# Antibody Fv design against a Rhodospirillales plasmid stabilization protein

Target, plasmid stabilization protein from Rhodospirillales: MIAFTPEARQQVSDLRQYYEERDRPAAIRGLSDALEAAWKRIVANPAAGLAAPRPYPALASRGRAWIKSGRYWIAYSTTDTPVIVGVFYDAADIPNRV

Starting Fv, numbered sequentially along each chain: VH: QVQLQQSGPELVRPGASVKISCKASGYTFTIHEMNWVKQRPGQGLEWIGWIDPADGETKYNEKFKGKATLTVDKSSSTAFMQLSSLTSEDSAVYFCATAILGKGLYWGQGTTVTVSS VL: DIVMTQAAFSNPVTLGTSASISCRSSKSLLHKSGNNLLYWYLQRPGQSPQLLIYRASNRDSGVPDRFSGSGSGTDFALRISRVEAEDVGVYYCGQALGQTTTFGTGTKLELK

The two are predicted to dock like this:
Amino acid sequence: MIAFTPEARQQVSDLRQYYEERDRPAAIRGLSDALEAAWKRIVANPAAGLAAPRPYPALASRGRAWIKSGRYWIAYSTTDTPVIVGVFYDAADIPNRV
Amino acid sequence: QVQLQQSGPELVRPGASVKISCKASGYTFTIHEMNWVKQRPGQGLEWIGWIDPADGETKYNEKFKGKATLTVDKSSSTAFMQLSSLTSEDSAVYFCATAILGKGLYWGQGTTVTVSS
Amino acid sequence: DIVMTQAAFSNPVTLGTSASISCRSSKSLLHKSGNNLLYWYLQRPGQSPQLLIYRASNRDSGVPDRFSGSGSGTDFALRISRVEAEDVGVYYCGQALGQTTTFGTGTKLELK
Repeated sequence: MIAFTPEARQQVSDLRQYYEERDRPAAIRGLSDALEAAWKRIVANPAAGLAAPRPYPALASRGRAWIKSGRYWIAYSTTDTPVIVGVFYDAADIPNRV
Repeated sequence: QVQLQQSGPELVRPGASVKISCKASGYTFTIHEMNWVKQRPGQGLEWIGWIDPADGETKYNEKFKGKATLTVDKSSSTAFMQLSSLTSEDSAVYFCATAILGKGLYWGQGTTVTVSS
Repeated sequence: DIVMTQAAFSNPVTLGTSASISCRSSKSLLHKSGNNLLYWYLQRPGQSPQLLIYRASNRDSGVPDRFSGSGSGTDFALRISRVEAEDVGVYYCGQALGQTTTFGTGTKLELK
């Protein structure tokens, strides 16, 4: 149901894997809940997202918006049908991964 | 870059308690488990436990249950460890160390606790 | 409890030559993800431990390429090519499989 680019899907898979390696099922559920909550907000009002993640206003890009959900920053496309384009757990790492 | 600044050295009497702080910067405090590690003089590293700053979940080494209590203050990005009922065996350097997801531990500078009568 | 075993001292080496430090775990550190949850730290005299290698073979940022990690399952090694004076210290392996962490007892790098 949630639409991801291949890159965003890989980011979610990596996060889930790191939590599995640490035996952290509550953190895995938290990631799923954050994605579901973000997706509901994105489809309800795609225009409501931030132009850039707050620590990095210079990352503003046309056709991309940002939303914080739980402990994650989530980037999505605003061009046509919304799609999640990135999932980031560490704000400091966002510039290295976009 | 990860920075962990620990509180200064402590000289305390047997039977007392001490609370050590660890202020985090340069990363998202709530994402990564905060670990605490003991090192007695001339000895190796002994893991005490971790706390998840997001929700306060903890895991302790059984040796330190009842000795160490881990807490966080999310608003100041600070982790704390309280050591209770101190004895000479608790004299050590104590490190905080954040476990960056996908990588490993990044360490504070250490806090020396000296328990003397 | 996963027990991590290291010798207390490395074989002594001459500056500019290579050293190897072994670490053995009492249980496999290979997760079904394909990652070995084994880590190497260097504690130089008077300093905090520094992460060198994560997940058995990955160098942390800023760690010179003369450091390399190898091994899988229960047997791991850290190799230091062209040992420099600044490499003196105690090397710890550590594991982070599951919710606990344990460290080896440390191996002191000795120079001739």

All structures and changes in binding below were predicted by computation, and none was measured.

## Mutant 1

The replacements were VH Ile31 to Val and VL Leu37 to Arg. Ile31 had rested against target Arg71 and Tyr89, and Leu37 against target Glu21. The mutant ranked far lower than the starting design. The model could not place it reliably on the target, leaving no contacts to explain the drop.

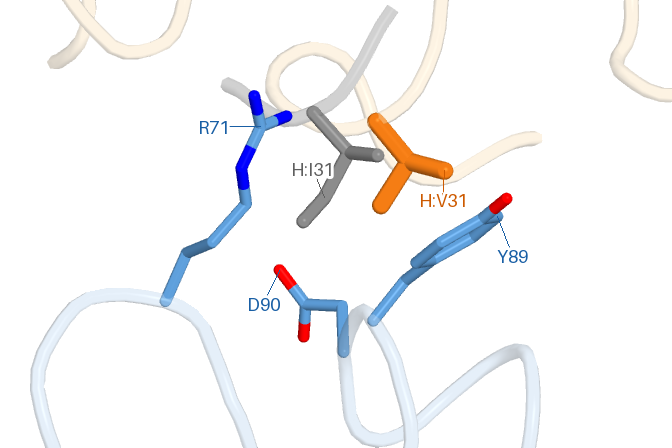
VH Ile31 to Val near target Arg71, Tyr89 and Asp90, with the old side chain gray, the new one orange and target residues blue. The close-ups each come from a single predicted structure, whose polar contacts are dashed; a bond that most other predictions lack is treated as absent in the text.

## Mutant 2

VH Ile31 to Val was combined with VH Glu33 to Leu and VH Asp52 to Tyr. Glu33 had formed salt bridges with target Arg22 and Arg24, and Asp52 with Arg24 and Arg71. Predicted binding was weaker than at the start. Val31 lay against target Tyr89 and Asp90, Leu33 only grazed its arginines, and Tyr52 contacted Arg24 and hydrogen-bonded to Arg71. Removing negative charge from this arginine-rich patch was the likely cost.

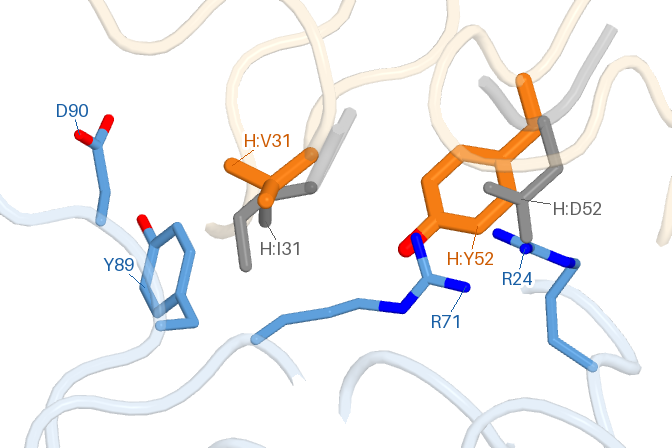
VH Ile31 to Val and Asp52 to Tyr, with target Arg24, Arg71, Tyr89 and Asp90.

## Mutant 3

This mutant changed VH Tyr27 to Leu, VH Trp50 to Gln and VL Gly98 to Trp. Tyr27 had brushed target Asp90 and Ala92, Trp50 had leaned on Arg24, and the Gly98 backbone had hydrogen-bonded to Glu21 and Arg22. The calculation strongly disfavored it, and no dependable complex emerged. A bulky residue may not fit where glycine brought the backbone so close, though the other replacements could also have been responsible.

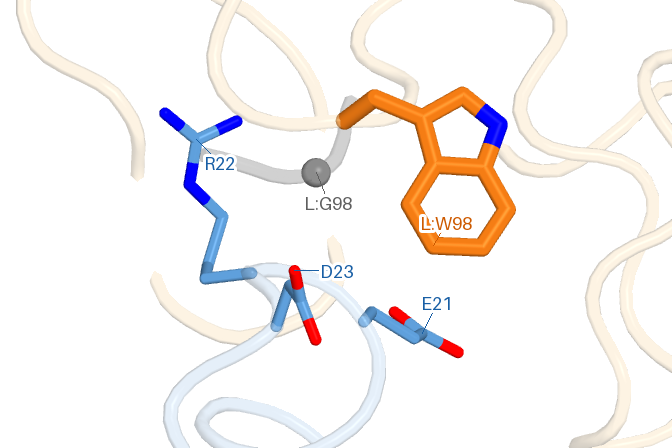
VL Gly98 to Trp, with target Glu21, Arg22 and Asp23.

## Mutant 4

VH Ala54 to Phe was paired with VL Leu37 to Gln. Ala54 had scarcely reached target Arg71, while Leu37 had lain against Glu21. The mutant ranked higher and became the current lead. Phe54 covered target Gly70 and Arg71, and Gln37 kept the Glu21 contact. VL His31 also gained a hydrogen bond to the target Glu20 backbone. An aromatic ring suits arginine's flat face, and an amide suits a charged neighbor, so either replacement could have helped.

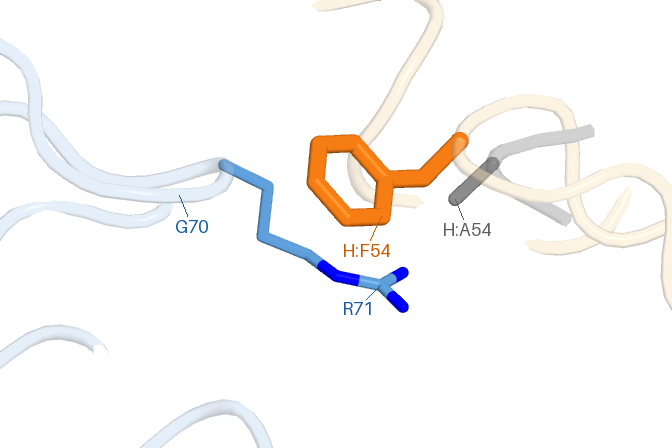
VH Ala54 to Phe, with target Gly70 and Arg71.

## Mutant 5

Next came VH Phe29 to Tyr, VH His32 to Met and VL Leu97 to Arg. Phe29 had no lasting target contact, His32 had touched target Tyr89, and Leu97 had skimmed Glu21. Predicted binding was stronger, making this the current lead.

The Fv shifted, and Met32 settled among target Tyr18, Tyr19 and Tyr89, while Tyr29 and Arg97 stayed peripheral. VH Tyr27 gained contacts with target Ala92 and Asn96, and VH Ile31 drew away from Arg71 and Tyr89. A flexible, nonpolar methionine plausibly suited the tyrosine cluster, although it was not tested alone.

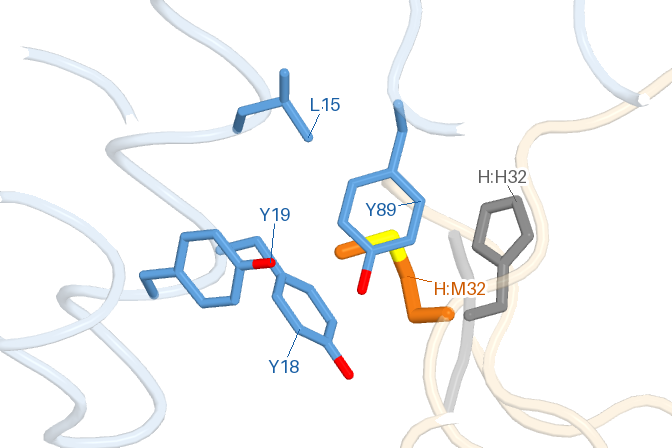
VH His32 to Met, with target Leu15, Tyr18, Tyr19 and Tyr89, the old binder overlaid on the new pose.

## Mutant 6

The replacements were VH Thr30 to Leu and VL Gln37 to Arg. In the current lead, Thr30 hydrogen-bonded to target Asp93 and Arg97, and Gln37 to Glu21 and Arg22. The predicted effect was negative. Leu30 still touched Asp93 but had no hydroxyl for bonding. Arg37 formed a salt bridge with Glu21, yet sat close to the positive Arg22. Lost hydrogen bonds and repulsion probably outweighed the added charge pairing.

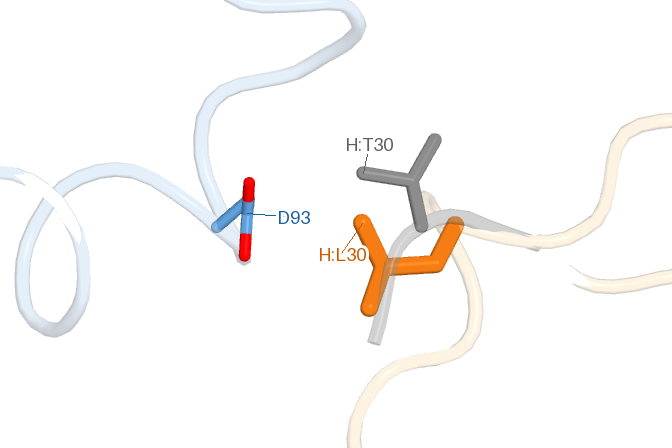
VH Thr30 to Leu, with target Asp93, the old binder overlaid on the new pose.

## Mutant 7

This mutant carried VH Trp50 to Tyr, VH Leu101 to Ile and VL Ser33 to Val. Trp50 had lain against target Arg24, Leu101 against Asp14, Leu15 and Tyr18, and Ser33 had hydrogen-bonded to Glu21. By the model, it was much less likely to bind than the current lead. Ile101 kept the same neighbors, but Tyr50 hardly reached Arg24 and Val33 lost the hydrogen bond. The smaller ring and missing hydroxyl were plausible causes.

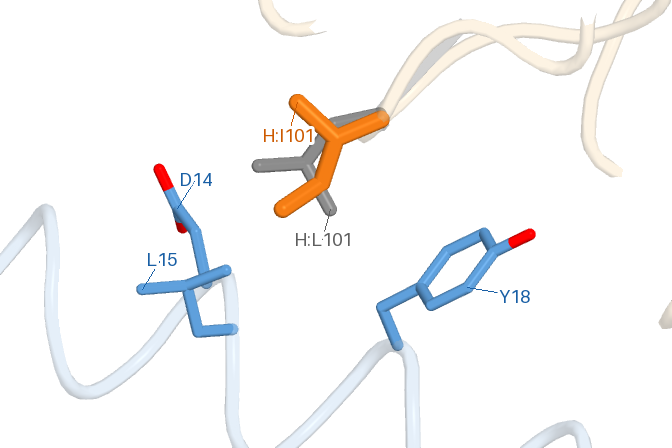
VH Leu101 to Ile, with target Asp14, Leu15 and Tyr18.

## Mutant 8

VH Met32 to Pro came with VH Glu57 to Leu and VL Tyr39 to Ser. Met32 had occupied the target's tyrosine cluster, Glu57 had paired with Arg24, and Tyr39 had hydrogen-bonded to Arg22. Predicted binding was far weaker. The Fv moved, Pro32 retained only Tyr18, and both polar interactions disappeared. VH Thr30 also lost target Asp93. Short, rigid proline may have failed to fill the cluster and disturbed its loop.

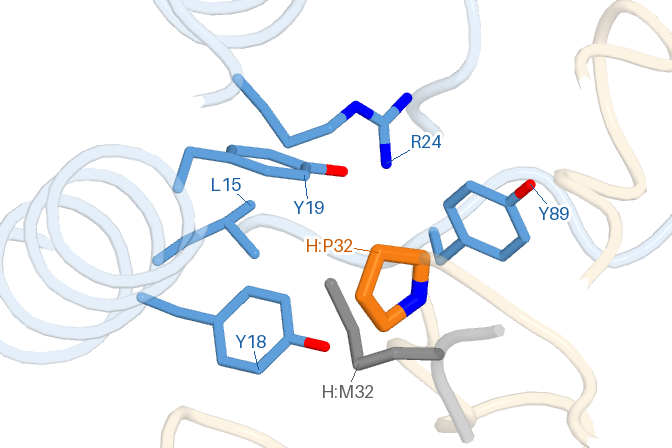
VH Met32 to Pro, with target Leu15, Tyr18, Tyr19, Arg24 and Tyr89.

## Mutant 9

Here VH Asp52 to Gly was joined by VL His31 to Phe. Asp52 had formed a salt bridge with target Arg71, and His31 a hydrogen bond with the Glu20 backbone. The mutant ranked lower than the current lead. Gly52 made no stable contact, and Phe31 lay against Glu20 and Glu21 without bonding. VL Ser33 lost its bond to Glu21 too. Both sites appeared to need polar groups, consistent with the earlier loss of Asp52.

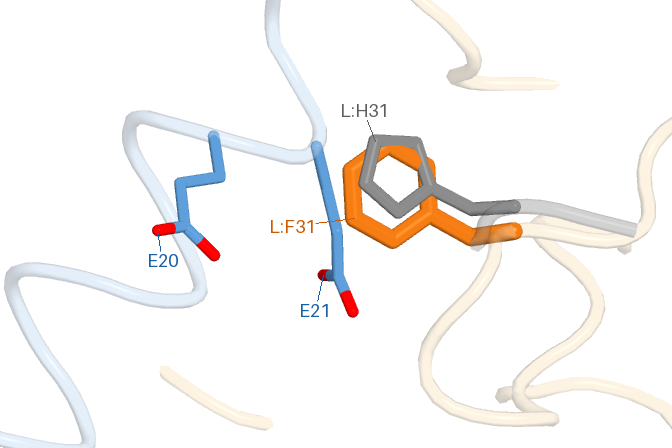
VL His31 to Phe, with target Glu20 and Glu21.

## Mutant 10

The replacements were VH Glu33 to Tyr and VL Ser33 to His. Glu33 had hydrogen-bonded to target Tyr18 and paired with Arg24, while Ser33 had bonded to Glu21. The predicted effect was strongly negative. Tyr33 touched Tyr18 and hydrogen-bonded to Arg24, but could not supply a salt bridge. His33 left Glu21 and only brushed Glu20. As in earlier mutants, losing the VH carboxylate or the small VL hydroxyl seemed costly.

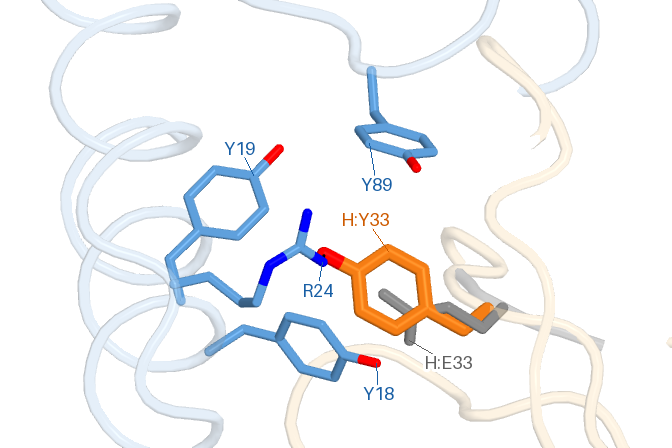
VH Glu33 to Tyr, with target Tyr18, Tyr19, Arg24 and Tyr89.

## Mutant 11

All replacements fell in VH: Tyr29 to Ser, Met32 to Leu and Phe54 to Ser. Tyr29 had grazed target Asp93, Met32 had spanned the tyrosines, and Phe54 had covered Arg71. The calculation disfavored the mutant. Ser29 remained marginal, and Ser54 touched Arg71 and Tyr89. Leu32 contacted Tyr18 and bonded to Tyr89 through its backbone, but lost Tyr19. Branched leucine perhaps fitted less well than methionine, and serine offered Arg71 no ring.

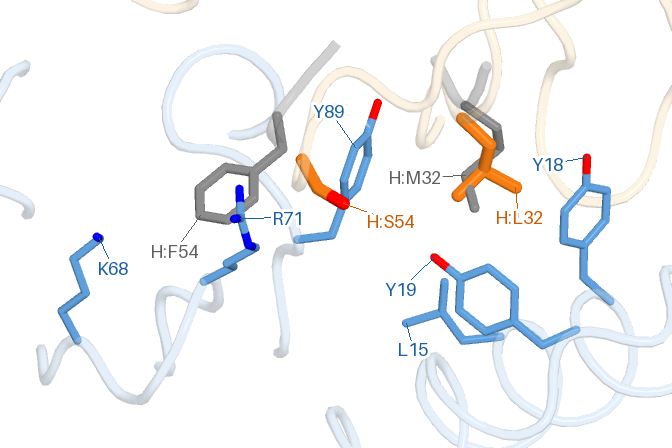
VH Met32 to Leu and Phe54 to Ser, with target Leu15, Tyr18, Tyr19, Lys68, Arg71 and Tyr89.

## Mutant 12

This mutant combined VH Thr30 to Leu, VH Met32 to Tyr and VL Gln37 to Tyr. Thr30 had bonded to target Asp93 and Arg97, Met32 had sat among the tyrosines, and Gln37 had bridged Glu21 and Arg22. It ranked far below the current lead. Its position on the target was too uncertain to read contacts, so crowding by the larger side chains remained only a guess.

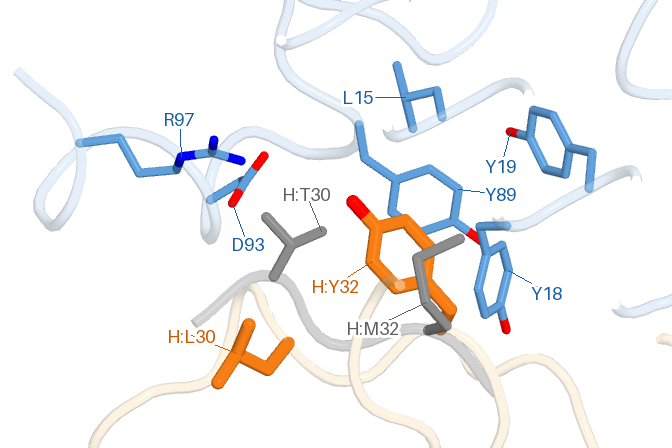
VH Met32 to Tyr and Thr30 to Leu, with target Leu15, Tyr18, Tyr19, Tyr89, Asp93 and Arg97.

## Mutant 13

The replacements were VH Ile31 to Ser, VH Glu57 to Leu and VL Thr101 to Trp. Ile31 had only skimmed target Tyr89, Glu57 had formed a salt bridge with Arg24, and Thr101 had no persistent contact. The model rated this mutant more likely to bind, and it became the current lead. Ser31, Leu57 and Trp101 lightly touched target Tyr89, Arg24 and Arg22, respectively. These contacts did not explain the gain. The Glu57 salt bridge seemed dispensable, so its loss was probably not the main problem in mutant 8.

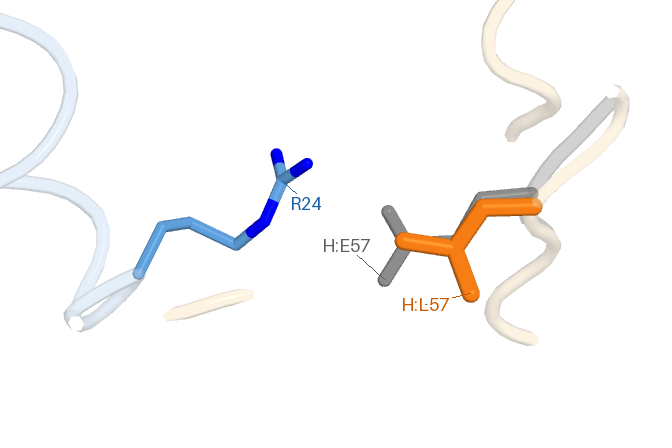
VH Glu57 to Leu, with target Arg24.

## Mutant 14

VH Tyr27 to Asn was tested with VH Leu101 to Phe and VL Tyr39 to Gly. Tyr27 had contacted target Ala92 and Asn96, Leu101 had met Asp14, Leu15 and Tyr18, and Tyr39 now just reached Arg22. Predicted binding was much weaker. Phe101 kept the same partners, but Asn27 and Gly39 made no lasting contact, and VH Thr30 lost target Tyr89 and Asp93. Removing the tyrosines may have cost both contact and loop support.

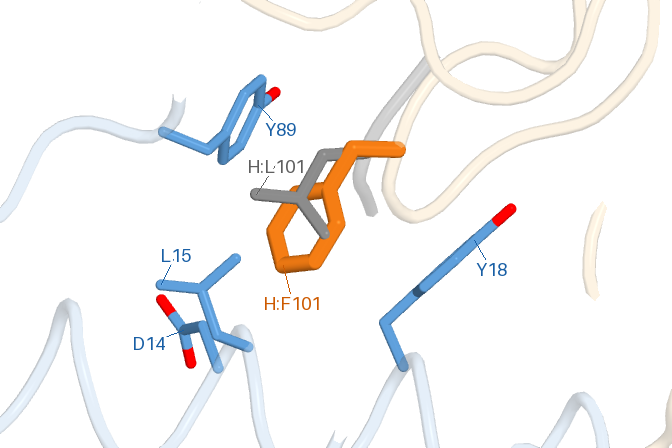
VH Leu101 to Phe, with target Asp14, Leu15, Tyr18 and Tyr89.

## Mutant 15

VH Tyr29 to Ser accompanied the reversions VH Leu57 to Glu and VL Trp101 to Thr. The old residues had lightly touched target Asp93, Arg24 and Arg22, respectively. The mutant ranked lower than the current lead. Glu57 regained its salt bridge, Thr101 lost contact, and Ser29 grazed target Tyr89, Asp90 and Asp93. The contacts gave no clear reason. Both Ser29 mutants ranked lower, so a ring there may support the loop.

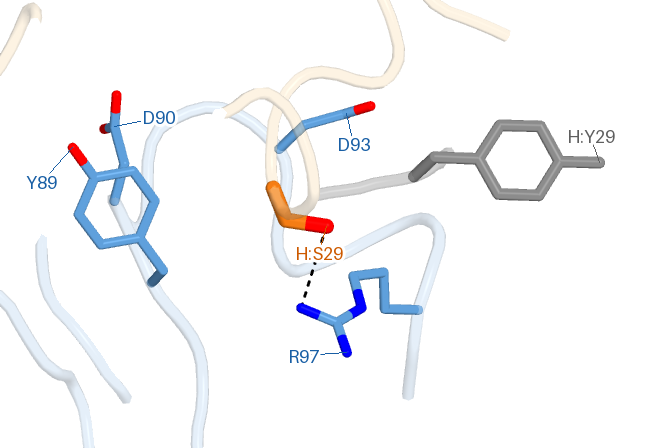
VH Tyr29 to Ser, with target Tyr89, Asp90, Asp93 and Arg97, the old binder overlaid on the new pose.

## The best design and what the target favors

Mutant 13 was the best overall, ranking far higher than the start with a confidently predicted interface. It carried VH Tyr29, Ser31, Met32, Phe54 and Leu57, and VL Gln37, Arg97 and Trp101.

Final sequence: VH: QVQLQQSGPELVRPGASVKISCKASGYTYTSMEMNWVKQRPGQGLEWIGWIDPFDGLTKYNEKFKGKATLTVDKSSSTAFMQLSSLTSEDSAVYFCATAILGKGLYWGQGTTVTVSS VL: DIVMTQAAFSNPVTLGTSASISCRSSKSLLHKSGNNQLYWYLQRPGQSPQLLIYRASNRDSGVPDRFSGSGSGTDFALRISRVEAEDVGVYYCGQARGQTWTFGTGTKLELK

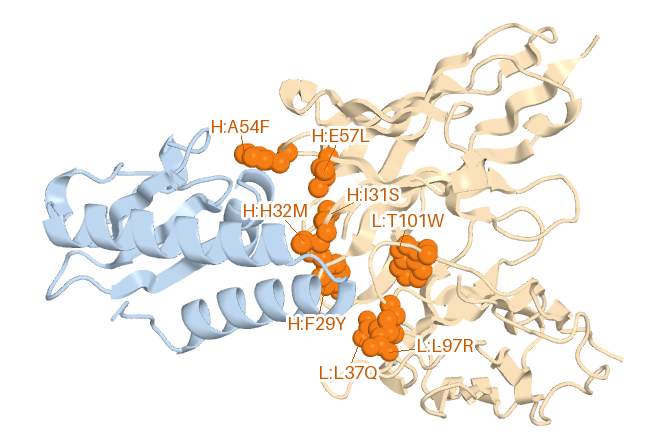
The final complex, with the target pale blue, the binder pale orange and side chains that differ from the start as orange spheres.

Because replacements were always grouped, preferences at single positions are inferences. The predictions favor flexible, nonpolar methionine at VH 32 for target Tyr18, Tyr19 and Tyr89, with VH Leu101 against Leu15 and Tyr18. For target Arg24 and Arg71, they favor acids at VH 33 and 52, backed by the rings of VH Trp50 and Phe54. VH 57 needs no acid.

Around target Glu20, Glu21 and Arg22, the favored partners are neutral hydrogen-bonding residues, VL His31, Ser33, Asn35 and Gln37, plus close backbone contact from VL Gly98 and Gln99. VH Thr30 supplies a hydroxyl for target Asp93 and Arg97, while VH Tyr27 meets Ala92 and Asn96.

The predictions argue against removing those acids and hydroxyls, placing positive charge at VL 37 beside target Arg22, putting proline or a bulky ring at VH 32, enlarging VL Gly98, or shrinking the aromatic residues at VH 27, 29 and 50 and VL 39.